# Designing a minibinder against cyclic pyranopterin monophosphate synthase

The target was cyclic pyranopterin monophosphate synthase from Chloroflexus aurantiacus.

Target sequence: MSEAHNELTHLDAAGHARMVDVGDKAVTAREAVARGRVVMQPETLALIMDGKLPKGDVLAVARVAGIMAAKRTAELIPLCHLLNLSHASVQFTPDPASNALEIEATVRCQGQTGVEMEALTAVSIAALTIYDMCKAVDKTMQIDQIRLIAKRGGRSGDWQRPR

Starting binder: QENYEEEVNKLFDKILNAQKNPENSEEYKEALEKLLNYLAKLVKGMSKEERKELLDLIADIFEENQEEFDEEIFESLQKFIVKFFYPR

The predicted pose of the binder on its target:
Amino acid sequence: MSEAHNELTHLDAAGHARMVDVGDKAVTAREAVARGRVVMQPETLALIMDGKLPKGDVLAVARVAGIMAAKRTAELIPLCHLLNLSHASVQFTPDPASNALEIEATVRCQGQTGVEMEALTAVSIAALTIYDMCKAVDKTMQIDQIRLIAKRGGRSGDWQRPR
Amino acid sequence: QENYEEEVNKLFDKILNAQKNPENSEEYKEALEKLLNYLAKLVKGMSKEERKELLDLIADIFEENQEEFDEEIFESLQKFIVKFFYPR
């Protein structure tokens, strides 16, 4: 249907206006890195890092939850397409000076669309998992600073969050 | 029991190999069932530290094999984790 047969569709290579029977766009490597933060009482952070919460190791559970959430992003964000991810990881860095736990997710795929939402979802669900597991000892926890850090690949090119 | 990491990796490898050949659909389902039964048995006898180690192993496997695992494996392991590790 969208085939253009007249000479008005004869554009330069960058325009790609000619009809393409198998001219799918290149499947390229895509990567996104996102971060978020959970602010809490200093005692709560110590309990998390020492693995001493009653319900088990909070960080191990949150890591798995974030990894799995990245894969299920399309179920949570209805306008996102289901993607076959090649990599999803979640890691945590304590920041005692800020009484916070930093969360970072890295997601990669081979595809025609980026994985920014998958990285953001992984961070968000990891943060919510930390909150849920720790709420009995610290209801004051606050999730903030959920943000994209970097994306790589795709036609719009690479992007990196300024400091 | 004590060296469960080798058995878990072996069971995951069987699943991955069965996925590569569509003619092995029965082998795939058998391997997945065997994995889930083995994990359920393991976790009931585990200390908190051992449970953390098991979750980290599963996470490492998922991190490195995202493309290779289909939805059935993903959903089955998610249900296992919710049942045994996620607080109500």

Every structure here was predicted, and every binding outcome was inferred from those structures rather than measured.

## Round 1: glutamate 53 to glutamine, glutamine 66 to aspartate

Once these substitutions were made in the binder, its predicted interaction with the target was strengthened. Gln66, in a binder loop, had lain along target residues Leu85 to Ala88, whereas the shorter Asp66 rested only on Ser86. In binder helix 3, Ala59 now reached target Val64, and Phe62 gained packing and a backbone hydrogen bond with target Lys71.

A smaller loop residue may have let the helix settle closer. Position 53 made no lasting contact either way, but neither substitution was tested alone. This variant became the template, the best design so far and the basis for further substitutions.

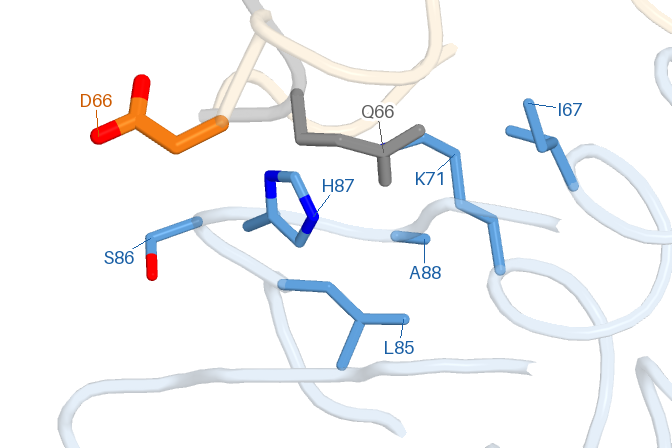
Glutamine 66 to aspartate near target Lys71 and Leu85 to Ala88, with the old side chain gray, the new one orange and target residues blue. The close-ups each come from a single predicted structure, whose polar contacts are dashed; the text follows the consensus of the predictions, so the two can differ.

## Round 2: aspartate 66 to glutamate, phenylalanine 74 to leucine

With this pair, binding was expected to decrease relative to the template. Glu66 still met target Ser86. In binder helix 4, Phe74 had covered target Met68, Lys71 and Arg72, but leucine missed Lys71. A broad ring may have spanned those long side chains better. The template stayed unchanged.

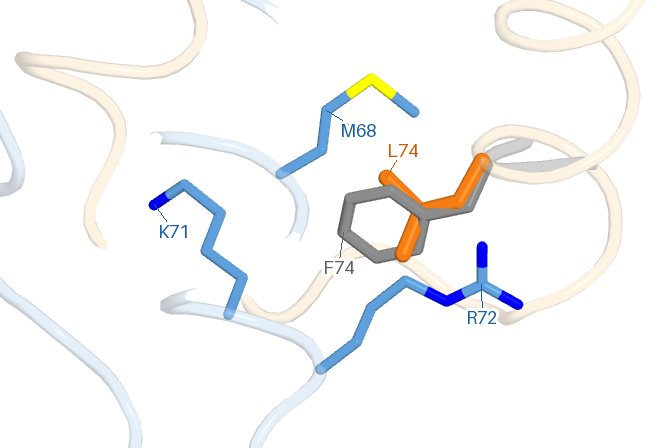
Phenylalanine 74 to leucine beside target Met68, Lys71 and Arg72.

## Round 3: phenylalanine 62 to leucine, glutamate 71 to aspartate

These substitutions left the design a stronger predicted binder. Leu62 no longer packed against target Lys71, but kept the backbone hydrogen bond to it and the contact with target Met68. Asp71, in helix 4, formed a new salt bridge with target Arg72 while remaining near the like charge of target Glu75.

Elsewhere, binder Phe85 gained target Val61, while binder Lys48 lost its hydrogen bond to target Gly51 and binder Ala59 left target Val64. The salt bridge plausibly helped offset the losses. Both substitutions entered the template.

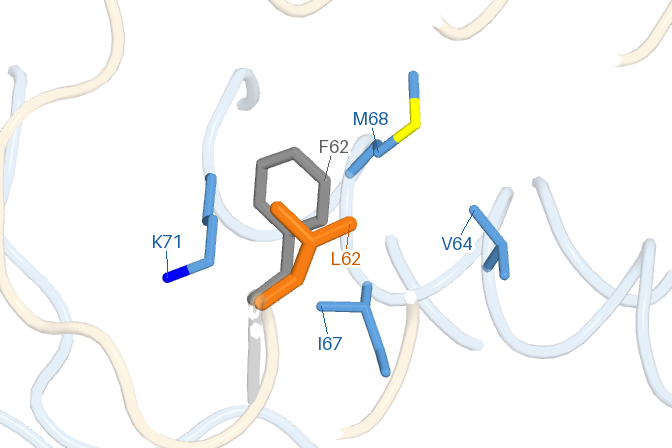
Phenylalanine 62 to leucine among target Val64, Ile67, Met68 and Lys71.

## Round 4: glutamate 75 to leucine, arginine 88 to leucine

With both leucines in place, binding was likely to be poorer. Binder position 75 only grazed target Arg72 before and after. At the binder's terminus, Leu88 removed a like charge near target Lys55 but scarcely reached that residue. These contacts did not explain the decline, and the pair was dropped.

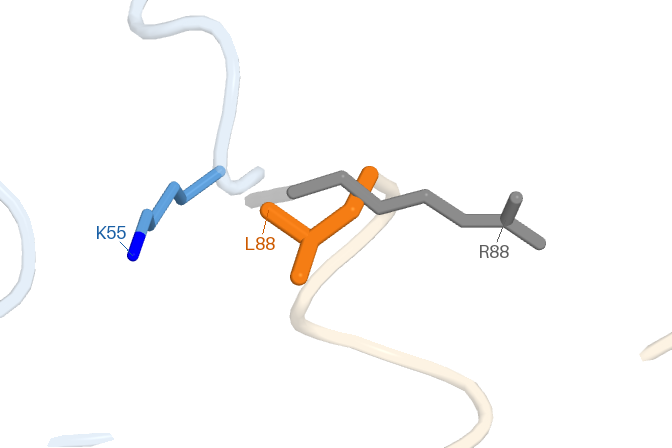
Arginine 88 to leucine near target Lys55.

## Round 5: glutamate 63 to lysine, glutamine 78 to asparagine

This variant was predicted to bind far less strongly and was discarded. It could not be placed reliably on the target. Binder Glu63 had formed a salt bridge with target Arg63 and lain against the target strand from His87 to Ser89, whereas binder Gln78 had only brushed target Met68 and Arg72. Repulsion between lysine and arginine was therefore the likelier cause.

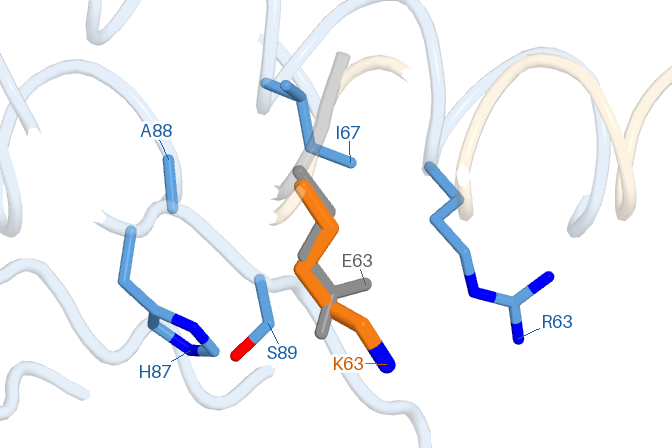
Glutamate 63 to lysine near target Arg63 and His87 to Ser89.

## Round 6: phenylalanine 74 to tyrosine, glutamate 75 to lysine, arginine 88 to glycine

Together, these substitutions pushed predicted binding sharply downward, and none was kept. Tyr74 retained the ring's contacts, Lys75 remained marginal, and Gly88 had no steady partner, so the contacts explained little. A hydroxyl in a tight site, or a positive charge near target Arg72, might have been costly.

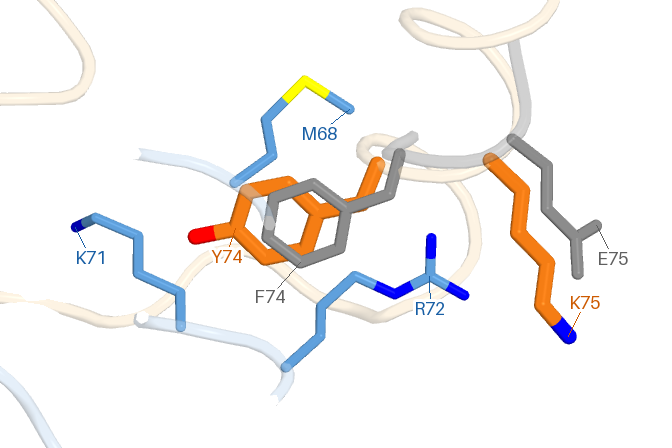
Phenylalanine 74 to tyrosine and glutamate 75 to lysine beside target Met68, Lys71 and Arg72.

## Round 7: lysine 52 to alanine, glutamate 68 to glutamine

Once these substitutions were made, the predicted interaction was preserved at about the template's level. Ala52 touched target Asp57 as lysine had. In the binder loop, Gln68 kept the contact with target Leu82 and added a hydrogen bond to target Asn84. Either both effects were small or they cancelled, and the template stood.

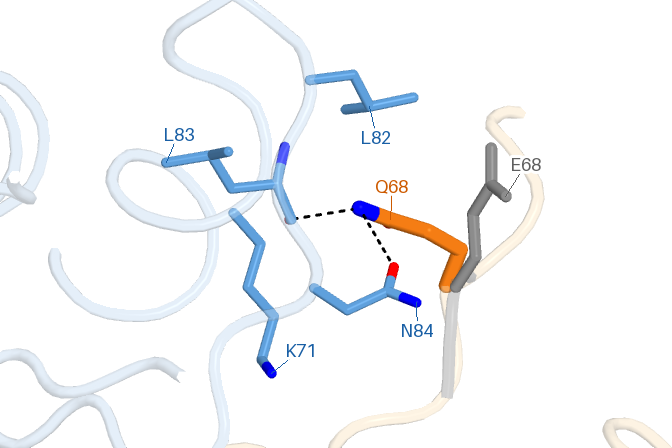
Glutamate 68 to glutamine near target Leu82 and Asn84.

## Round 8: glutamate 64 to valine, leucine 77 to aspartate

For this variant, binding was expected to fall far below the template's, and no dependable complex emerged. Valine could not reproduce the hydrogen bond from binder Glu64 to target His87. Aspartate put a charge where binder Leu77 had met the hydrophobic target Met68. Either could have done the damage, and neither was retained.

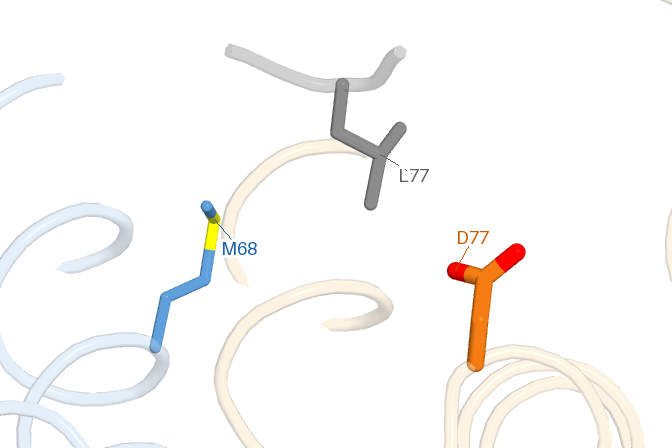
Leucine 77 to aspartate near target Met68, with the variant laid onto the earlier design's pose.

## Round 9: glutamate 63 to leucine, phenylalanine 85 to methionine

This pair left the design a much weaker predicted binder of uncertain placement, and was set aside. Leu63 lacked the charge to pair with target Arg63, while flexible Met85 replaced a ring resting on target Val61. Together with round 5, this suggested that binder position 63 needed its acid.

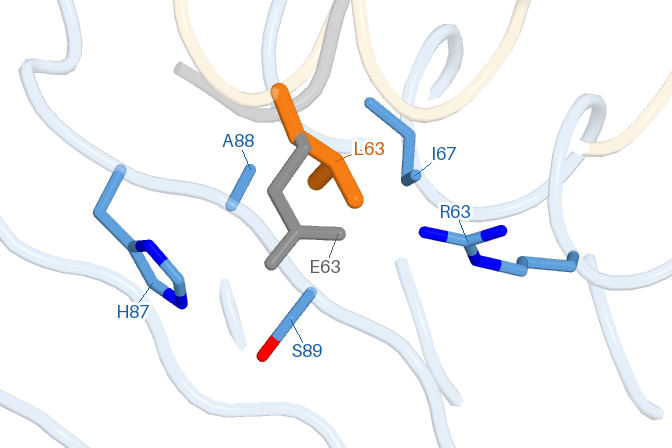
Glutamate 63 to leucine near target Arg63 and His87 to Ser89.

## Round 10: lysine 48 to leucine, glutamate 64 to valine

With these substitutions, binding was likely to be far poorer. Binder Lys48 had skimmed the target loop around Gly51, and Leu48 settled against target Lys55. Val64 lost the hydrogen bond to target His87 and only grazed target Ser86. Losing that bond could have contributed both here and in round 8. The template was retained.

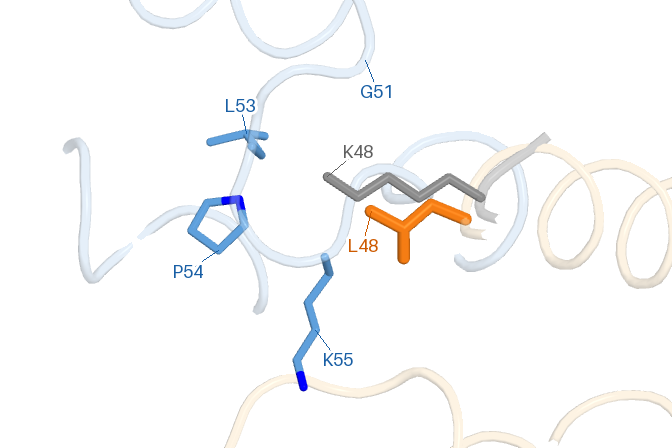
Lysine 48 to leucine beside target Gly51, Leu53, Pro54 and Lys55.

## Round 11: lysine 52 to glutamate, leucine 55 to valine

This helix 3 variant was predicted to bind much less strongly, lacked a trustworthy pose and was dropped. Glu52 may have repelled target Asp57, which lysine had touched. Valine, shorter and less suited to helices, may also have fitted poorly where binder Leu55 had met target Ala60 and Val61.

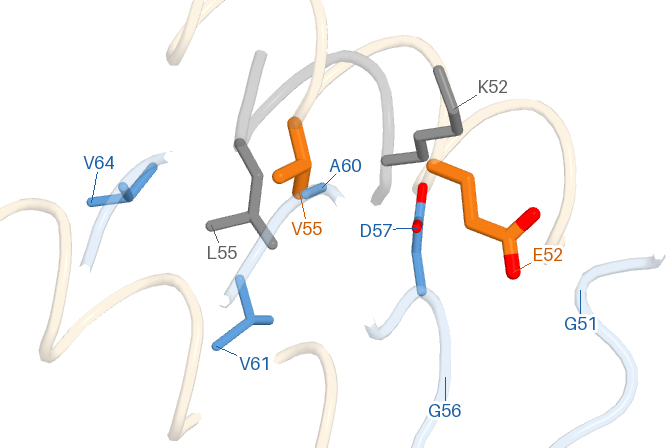
Leucine 55 to valine and lysine 52 to glutamate near target Asp57, Ala60 and Val61.

## Round 12: aspartate 66 to leucine, phenylalanine 85 to glutamine

These substitutions drove computed binding steeply downward. Where Asp66 had made only glancing contact, Leu66 engaged target Lys71, Leu85 and Ala88. However, binder Leu62 lost its backbone hydrogen bond to Lys71, and binder Leu55 and Glu63 lost target Val61 and His87, respectively.

Gln85 still met Val61, but offered that nonpolar residue a polar partner. The gains around the loop apparently failed to compensate, and the template stayed.

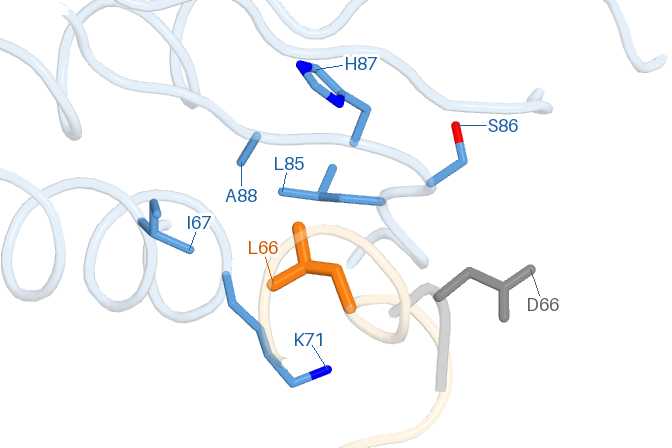
Aspartate 66 to leucine near target Lys71 and Leu85 to Ala88.

## Round 13: aspartate 56 to glutamate, phenylalanine 85 to tyrosine, arginine 88 to valine

Once all three were made, the modelled interaction was strengthened. Glu56 kept the salt bridge to target Arg63, and Tyr85 kept a ring against target Val61. Val88 had no regular contact but removed a positive charge near target Lys55. Binder Leu62 lost its packing with target Met68.

Reduced repulsion may have helped, although removing Arg88 had not been enough in rounds 4 and 6. No single substitution could be credited, and all three joined the template.

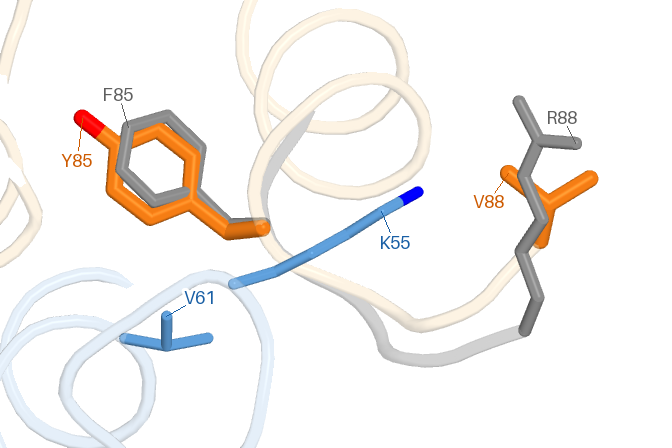
Phenylalanine 85 to tyrosine and arginine 88 to valine near target Lys55 and Val61.

## Round 14: alanine 59 to glycine, aspartate 70 to threonine, tyrosine 85 to glutamine

Here binding was expected to decrease relative to the new template. Gly59 largely gave up alanine's contact with target Arg63, and binder Glu56 traded its salt bridge to that arginine for a backbone hydrogen bond. Gln85 still touched target Val61, and binder position 70 remained without a steady partner. A looser hold on Arg63, or the missing ring, may have been responsible. None was carried forward.

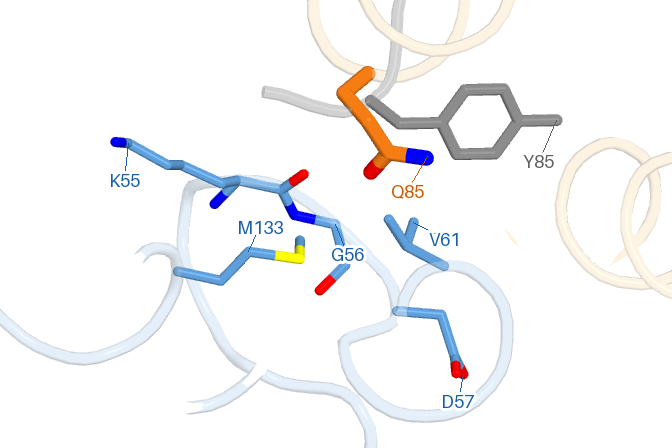
Tyrosine 85 to glutamine near target Lys55, Val61 and Met133.

## Round 15: phenylalanine 74 to methionine, leucine 77 to tyrosine

This pair left the design a far weaker predicted binder, with no reliable placement. Both original helix 4 residues had rested on target Met68, so removing a ring at one position and adding bulk at the other may have spoiled a shared fit. The template was unchanged.

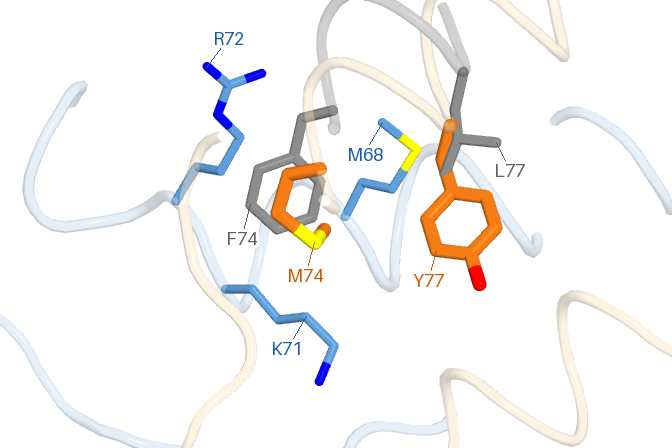
Phenylalanine 74 to methionine and leucine 77 to tyrosine beside target Met68, Lys71 and Arg72.

## Round 16: glutamate 56 to methionine, aspartate 66 to serine

With both acids replaced, binding was likely to be much poorer, and the pair was discarded. The pose was too uncertain to read new contacts. Methionine could not supply the salt bridge to target Arg63, a plausible cause, though serine might also have disturbed the loop's contact with target Ser86.

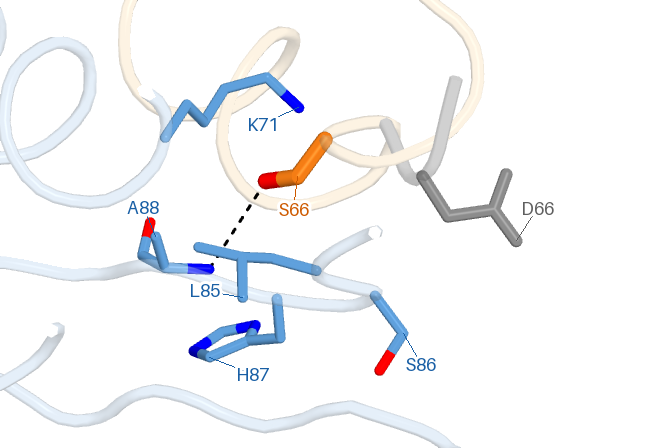
Aspartate 66 to serine near target Lys71 and Leu85 to Ala88.

## Round 17: asparagine 65 to serine, leucine 77 to tyrosine

This variant was computed to bind far less strongly and was not kept. Ser65 preserved the loop's backbone hydrogen bond to target Lys71, and Tyr77 still met target Met68. Binder Lys52 gained a salt bridge with target Asp57 and binder Tyr85 reached target Lys55, but binder Asp66 and Tyr86 lost target Ser86 and Met133, respectively. As in round 15, tyrosine may have been too bulky at position 77.

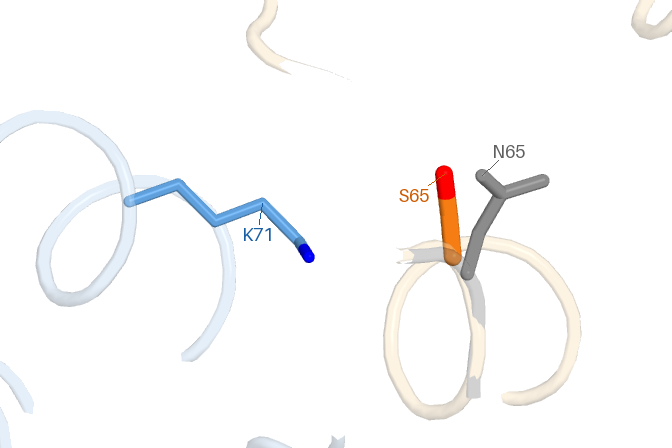
Asparagine 65 to serine beside target Lys71.

## The resulting design and the target's preferences

The best design came from round 13 and was predicted to bind far better than the start. Its new residues were Gln53, Glu56, Leu62, Asp66, Asp71, Tyr85 and Val88.

Final binder: QENYEEEVNKLFDKILNAQKNPENSEEYKEALEKLLNYLAKLVKGMSKEERKQLLELIADILEENDEEFDDEIFESLQKFIVKFYYPV

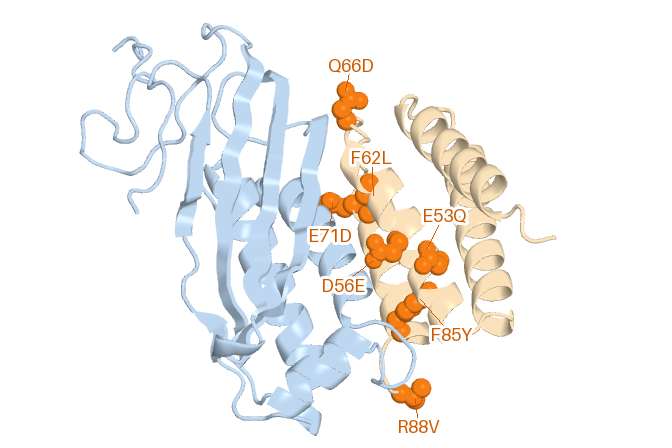
The whole final complex, with the target pale blue, the binder pale orange and side chains that differ from the start as orange spheres.

Because substitutions always came in groups, preferences at single positions remained inferences. On binder helix 3, the predictions favored acids at 56, 60 and 63 around target Arg63, with alanine at 59. They also favored leucine at 55 against target Ala60 and Val61, and a hydrogen-bonding side chain at 64 for target His87. Aspartate suited loop position 66, while backbone hydrogen bonds tied binder positions 62 and 65 to target Lys71, and 63 to target Ala88.

On helix 4, the predictions favored binder Phe74 and Leu77 over target Met68, binder Asp71 beside target Arg72, and an aromatic ring at 85 against target Val61. Binder Ile81 and Tyr86, never varied, added packing on target Val61 and Val64 and a hydrogen bond to target Asp132, respectively.

The predictions disfavored variants that removed the acids facing target Arg63, put valine at binder position 64, replaced Phe74, gave up the ring at 85, or brought charge or extra bulk to 77.